Q: How does a binder grip a helical surface where greasy leucine, valine and phenylalanine side chains sit among lysines and an aspartate? That is the problem posed by this site on a DUF4279 domain-containing protein from Acinetobacter rudis.

Target sequence: MSFERSNDYLMEIEFCLNQSNELNSQMLLFLNVIEKKYLNSGRCLDITSDVKSFRVSCKGIVDSDNNTIINTFFAAIKDFKTAFVDSVNKGGNVDFSIYLWLLKASDTPQIDFNLERVQLLGEIGANLSFVVYTYDPE

Starting minibinder, 94 residues: MTVVEVLKKKVLEKVSKEMSKEDVELAESLMDEYLEDLKDEPLTVETLEKAADQFSKKILEEVDADEIENMYLMAKTFVGVANELIEEVKKEQQ

Modelled complex:
Amino acid sequence: MSFERSNDYLMEIEFCLNQSNELNSQMLLFLNVIEKKYLNSGRCLDITSDVKSFRVSCKGIVDSDNNTIINTFFAAIKDFKTAFVDSVNKGGNVDFSIYLWLLKASDTPQIDFNLERVQLLGEIGANLSFVVYTYDPE
Amino acid sequence: MTVVEVLKKKVLEKVSKEMSKEDVELAESLMDEYLEDLKDEPLTVETLEKAADQFSKKILEEVDADEIENMYLMAKTFVGVANELIEEVKKEQQ
Repeated sequence: MSFERSNDYLMEIEFCLNQSNELNSQMLLFLNVIEKKYLNSGRCLDITSDVKSFRVSCKGIVDSDNNTIINTFFAAIKDFKTAFVDSVNKGGNVDFSIYLWLLKASDTPQIDFNLERVQLLGEIGANLSFVVYTYDPE
Repeated sequence: MTVVEVLKKKVLEKVSKEMSKEDVELAESLMDEYLEDLKDEPLTVETLEKAADQFSKKILEEVDADEIENMYLMAKTFVGVANELIEEVKKEQQ
């Protein structure tokens, strides 16, 4: 491990799509797959959607293996990749965001993206954002 | 081989490692039922896309919200296999 200790912090992973066309059946199935996979994970899952957009968020206290949460999201995104690629090719916007709430200024979390994950987001044309807060989340 | 034959083979290979024999048999039956209109169609990008969309639609319409996770795992696997095959077919056409 490249840093000295695991830290207490909250993490939110957010995946959003906004497009001019209606969500297709693959996108709706993706939302159901995420809901079923995370229903009893001990994380706060929030799924909102309308005819043309969705937002999926998973928030929880991060244990010593933050990559497990990220890997689970990427596995589902990968299986539905073509739907997201098509959306961006037609002018849609796809965002993948990670939010961190550090409980102490000395906290030094590490989030690793392997080559496969970086390539997947690039193939989709998705935006990647990191947002870090150094104050207790409410 | 037809689009359905290729999809069924690849999907069943993956899910048999994670599902009971009974659930694998159900998964095969659902693929046969939901893809009946494609049973004689060749493996193309178009038929793969239609299969993925149609299977997704049928699962959403017919699987109860309280159904077991295994049916959604199978559906996720099906869509994933279809999309991998689409990429392979596109590479061969270039």

A: It has to cover the nonpolar groups while leaving the polar ones with partners or water. The starting binder uses helices 3 and 4: S56, L60, Y72 and A75 surround target L29, V79 meets target F80, and D53, K76 and N83 add polar contacts. All structures and outcomes here are predictions, untested by experiment.

Q: Binder A52, in helix 3, grazes target Q26. What does A52I do?

A: The calculation has no preference. Isoleucine rests against target Q26, but S56 loses that contact and D53 moves its side-chain hydrogen bond to target S25, so the gains and losses may cancel. The start remains the running best.

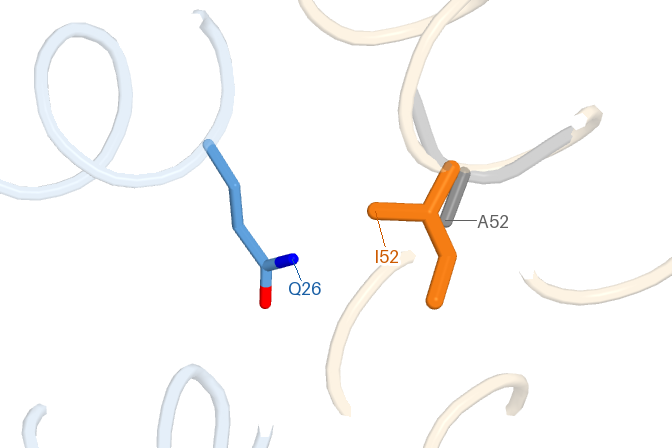
A52I beside target Q26, with the old side chain gray, the new one orange and target residues blue, as in all close-ups. Throughout, dashed lines are the polar contacts of just the one model drawn; some don't hold up in repeat predictions, and the text doesn't count them.

Q: And M19Y, at a loop position with no lasting target contact?

A: It is strongly favored by the calculation and becomes the running best. Tyrosine stays off the target too, while binder D66 gains a salt bridge to target K36. The effect is presumably indirect, and the contacts hardly explain its size.

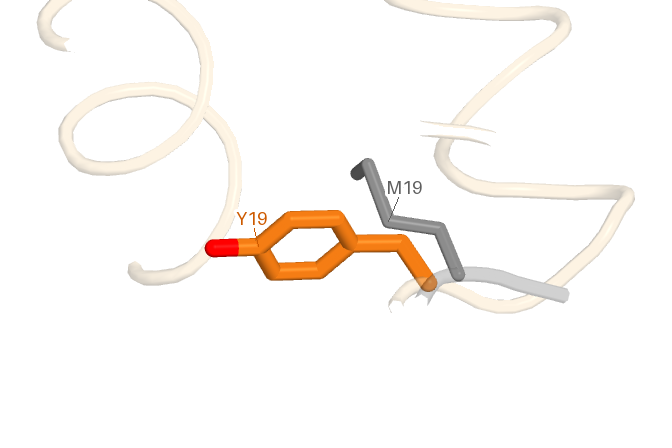
M19Y, with no target residue near enough to draw.

Q: L60 lies against target S25, L28 and L29. K76, in helix 4, touches target V33, A76 and F80 and forms a salt bridge with target D79. How does L60I+K76I fare?

A: It is expected to reduce affinity sharply and is dropped. No reliable bound arrangement emerges. Isoleucine branches close to the backbone and may fit poorly, but either substitution could be responsible.

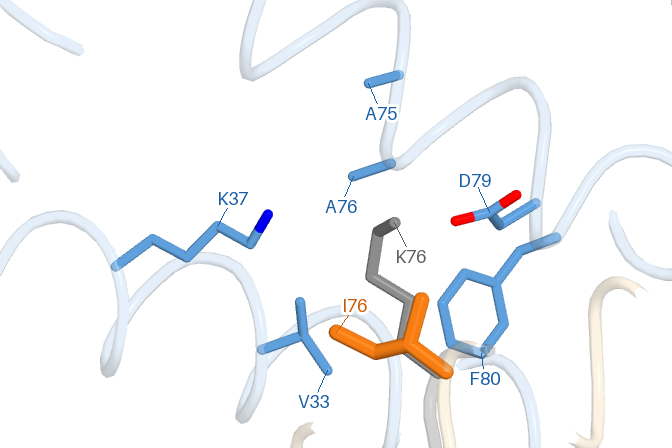
K76I among target V33, K37, A76, D79 and F80.

Q: T47S+K76A changes that same lysine, plus a helix 3 residue off the interface. What happens?

A: The calculation favors it, making it the running best. Alanine gives up the salt bridge but still touches target V33 and F80, and binder G80 gains a backbone hydrogen bond with target D79. A methyl group may let the helix settle closer, though S47, still without contacts, could contribute.

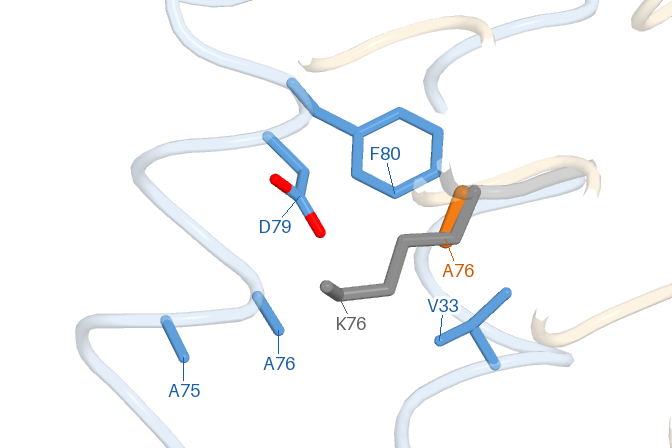
K76A with target V33, D79 and F80.

Q: What about E36S, in helix 2, where the glutamate has no steady partner on the target?

A: Predicted affinity is essentially unchanged, and it is not kept. Serine finds no partner either, so this charge seems dispensable.

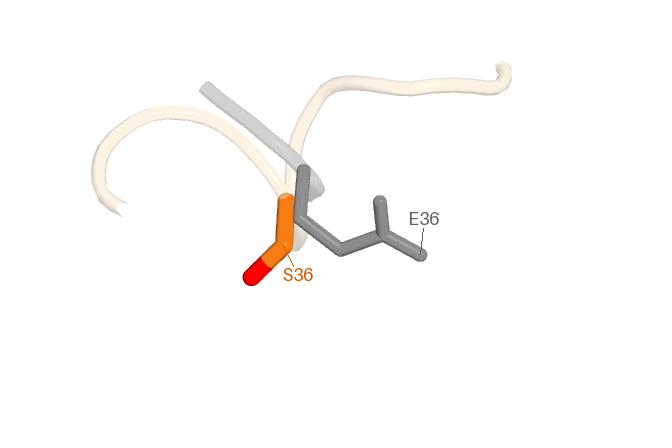
E36S, with no target residue within drawing range.

Q: A27, also in helix 2, is likewise clear of the target. Does A27F matter?

A: The calculation is indifferent, so the running best stands. The ring never engages the target, and the backbone bond from binder G80 disappears at no evident cost.

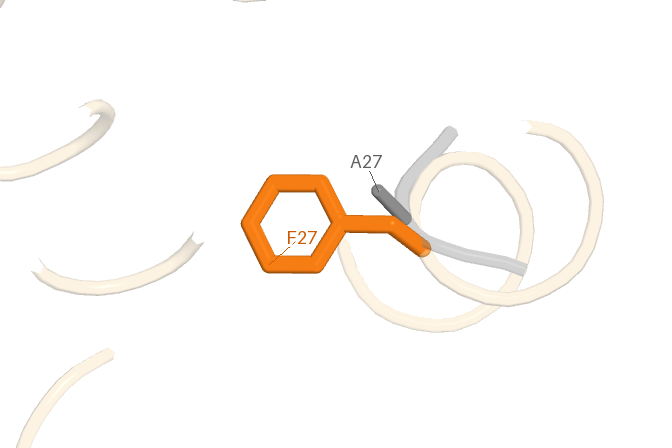
A27F, with no target residue close enough to show.

Q: K57 brushes target S25, and E69 leans on target K36. What comes of K57R+E69V?

A: It comes out level in the calculation and is left behind. Both contacts persist, while the G80 bond again goes. Valine can plausibly lie along the lysine's hydrocarbon stem as glutamate does.

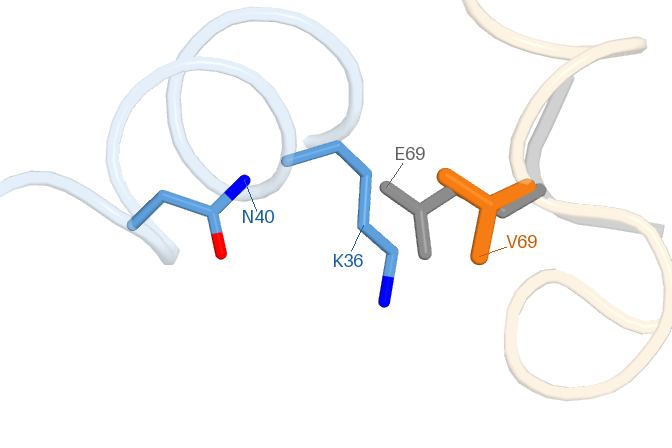
E69V near target K36 and N40.

Q: S56 touches target S25, Q26 and L29, A75 touches target L29, and G80 has its bond to target D79. And S56Q+A75L+G80V?

A: This design is heavily disfavored by the calculation and discarded, with no dependable complex predicted. Each substitution enlarges a small residue facing the target, so crowding is likely, though none can be singled out.

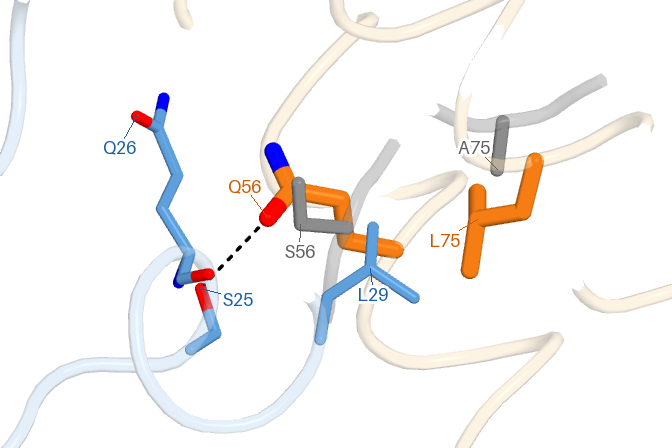
S56Q and A75L around target S25, Q26 and L29.

Q: E49, in helix 3, makes no regular target contact. How about E49N?

A: No real change in affinity is expected, and it is not adopted. Asparagine only skims target Q26 and T82, probably too lightly to matter.

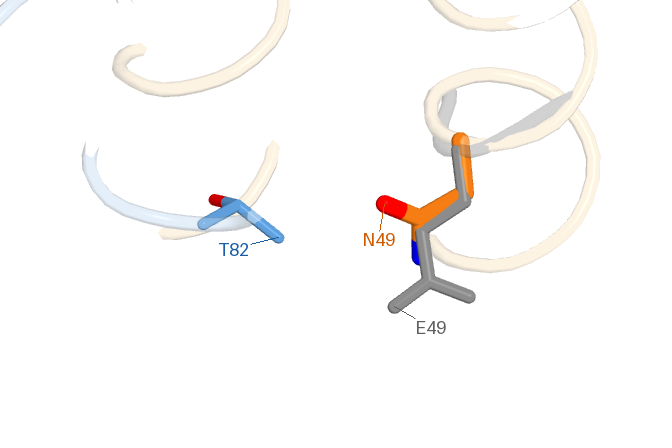
E49N beside target T82.

Q: L60I+E69G alters the leucine on target S25, L28 and L29 and the glutamate on target K36. What is the result?

A: The calculation rates it about equal, leaving the running best in place. I60 keeps target L28 and L29, and G69 scarcely reaches target K36, which gains a hydrogen bond from binder A65's backbone; the G80 bond is lost. Tolerance of L60I here casts suspicion on K76I in the earlier pair.

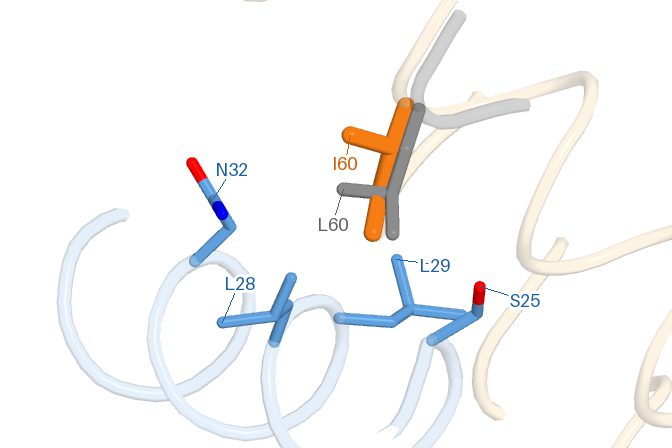
L60I with target S25, L28, L29 and N32.

Q: Binder A52 grazes target Q26, and binder A76 sits on target V33 and F80. What does A52L+A76V give?

A: A large drop in affinity is expected, so it is set aside. L52 meets target Q26, displacing contacts much as isoleucine did. V76 keeps target V33 but trades F80 for D79, and binder L73 loses target K37. Since A52I was neutral, the branched valine is the likelier cause.

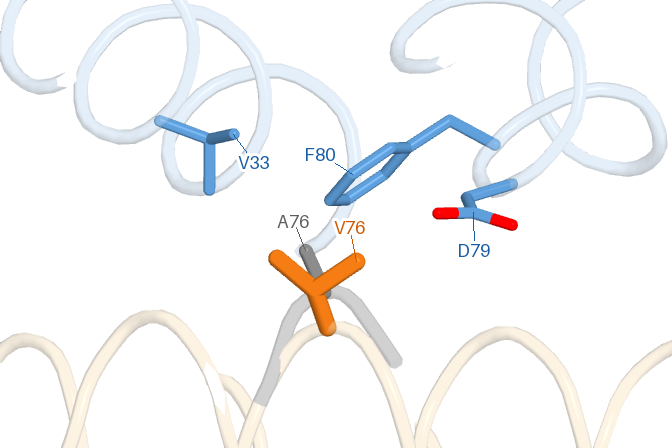
A76V with target V33, D79 and F80.

Q: N83 hydrogen-bonds to target T82 and the backbone of target D79. G80 also bonds to that aspartate, and L60 covers target S25, L28 and L29. What of L60Y+G80R+N83H?

A: The calculation strongly disfavors it, and it goes no further. R80 forms a salt bridge with target D79, but Y60 leaves target S25 and L29 for N32, and H83 replaces asparagine's bonds with one to target Q26. The new charge pair apparently cannot offset the disruption.

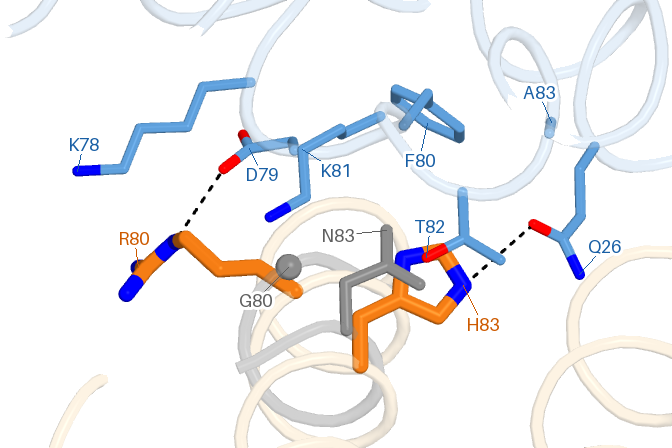
N83H and G80R near target Q26, D79 and T82.

Q: A76R+N83M replaces the alanine on target V33 and F80 and the asparagine bonded to target D79 and T82. How does it do?

A: Affinity is expected to fall steeply, and the running best holds. No trustworthy pose results. Methionine cannot reproduce the amide's hydrogen bonds, and arginine may be hard to accommodate, but their effects are not separated.

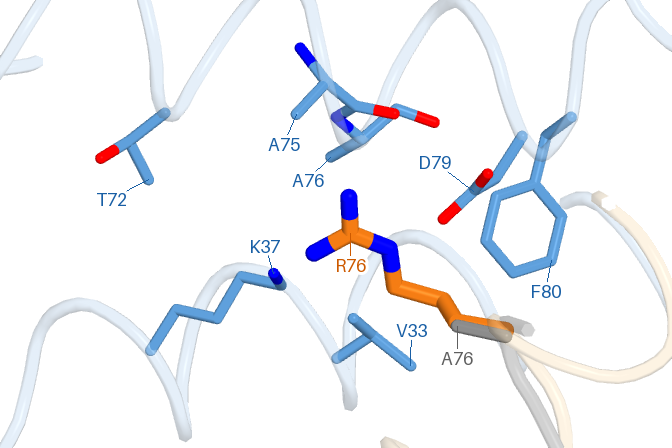
A76R laid onto the earlier design's pose, near target V33, K37, D79 and F80.

Q: E28 is off the interface, A52 just reaches target Q26, and T77 just reaches target D79. And E28M+A52R+T77P?

A: It is disfavored by the calculation and not retained. R52 lies on target Q26, which D53 and S56 release, while binder K14 pairs with target D79 and L73 meets target K36. M28 and P77 add no contacts. Proline lacks a backbone NH and may distort helix 4, though it is not tested alone.

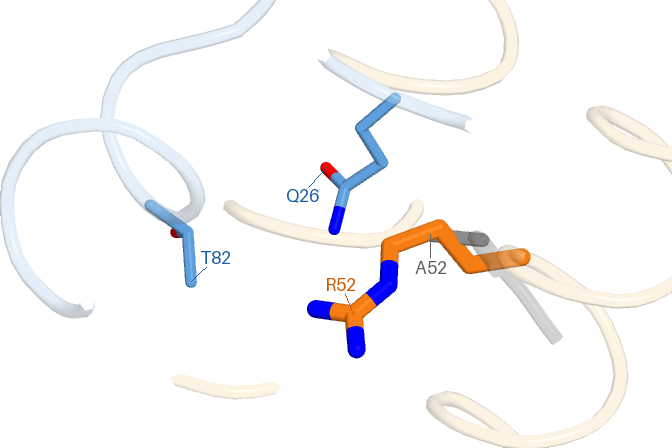
A52R with target Q26 and T82.

Q: E87, in helix 4, forms a salt bridge with target K81 but lies near the like-charged target E123. I68 and E88 have no steady target contacts. What does I68Y+E87N+E88K do?

A: It is expected to enhance affinity and becomes the running best. N87 hydrogen-bonds to target K81, while Y68 and K88 stay off the target. Binder E69 takes over from D66 in pairing with target K36, and L73 gains target V33 and K36; the G80 bond and L60's contact with target L29 go. Relieved repulsion is a plausible reason, but the credit belongs to the set.

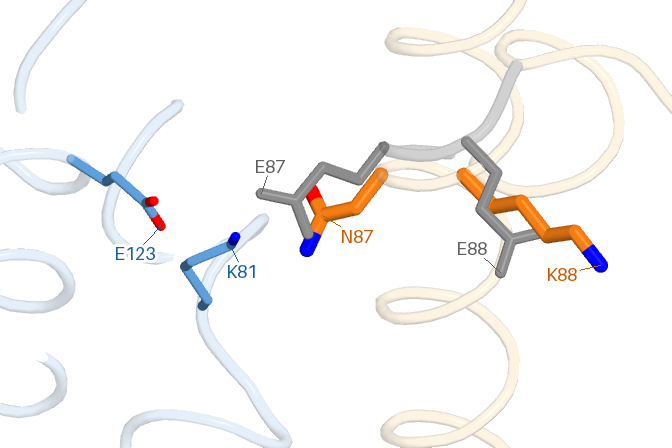
E87N and E88K with target K81 and E123.

Q: K57 brushes target S25, and binder A76 now touches target V33, K37 and F80. How does K57T+A76I fare?

A: The calculation disfavors it by a wide margin, so it is dropped. No credible complex forms. With the earlier isoleucine and valine designs, this suggests that position 76 dislikes branching near the backbone, though K57T may contribute.

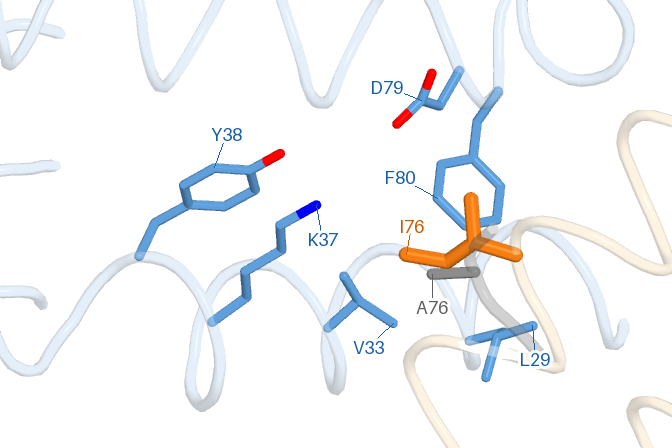
A76I among target L29, V33, K37, Y38, D79 and F80.

Q: A52N+A76Q+N83W changes that same alanine, the one grazing target Q26, and the asparagine bonded to target D79 and T82. What follows?

A: Much weaker binding is expected, and it is not kept. N52 still grazes target Q26. Q76 hydrogen-bonds to target D79, but W83 merely rests on target K81 and T82. Binder L73 loses target V33 and K36, and D66 replaces E69 as that lysine's partner. Lost bonds at 83 and a shifted helix could both matter.

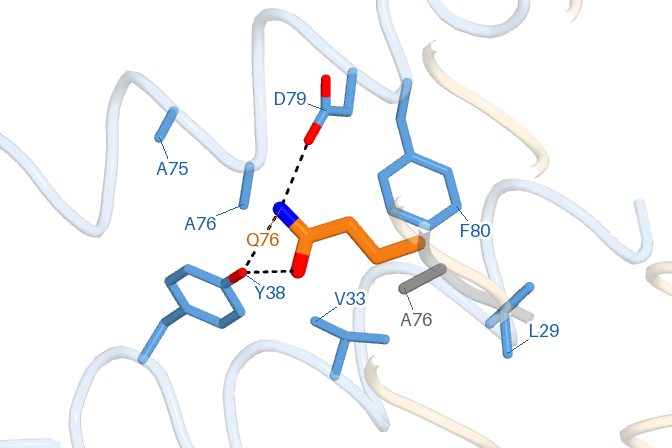
A76Q with target V33, D79 and F80.

Q: Which design is best overall?

A: The one carrying M19Y+T47S+K76A+I68Y+E87N+E88K. It has a confidently modelled interface and is strongly favored over the start by the calculation.

Final sequence: MTVVEVLKKKVLEKVSKEYSKEDVELAESLMDEYLEDLKDEPLTVESLEKAADQFSKKILEEVDADEYENMYLMAATFVGVANELINKVKKEQQ

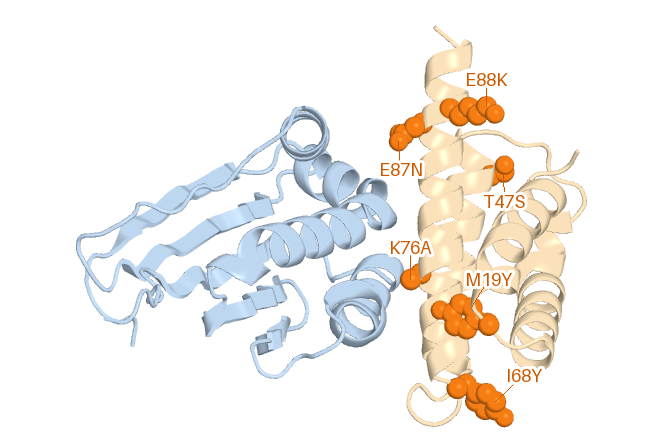
The final complex, with the target pale blue, the binder pale orange and side chains that differ from the start as orange spheres.

Q: What does this target want from a binder?

A: The predictions favor close nonpolar packing from helices 3 and 4: leucine or isoleucine at 60 on target L28, Y72 and A75 on target L29, L73 and alanine at 76 on target V33, and V79 on target F80. Polar partners surround this: D53 and a small S56 for target Q26, N83 for target D79 and T82, a neutral N87 for target K81, and E69, though replaceable, for target K36. Tyrosine at 19 is favored without touching the target.

They argue against enlarging 56, 75 and 80 together, replacing N83, putting proline in helix 4, or exchanging binder A76 for valine, isoleucine, arginine or glutamine. Size alone is not the rule at 76, since the starting lysine is accommodated, and all these warnings come from combined substitutions.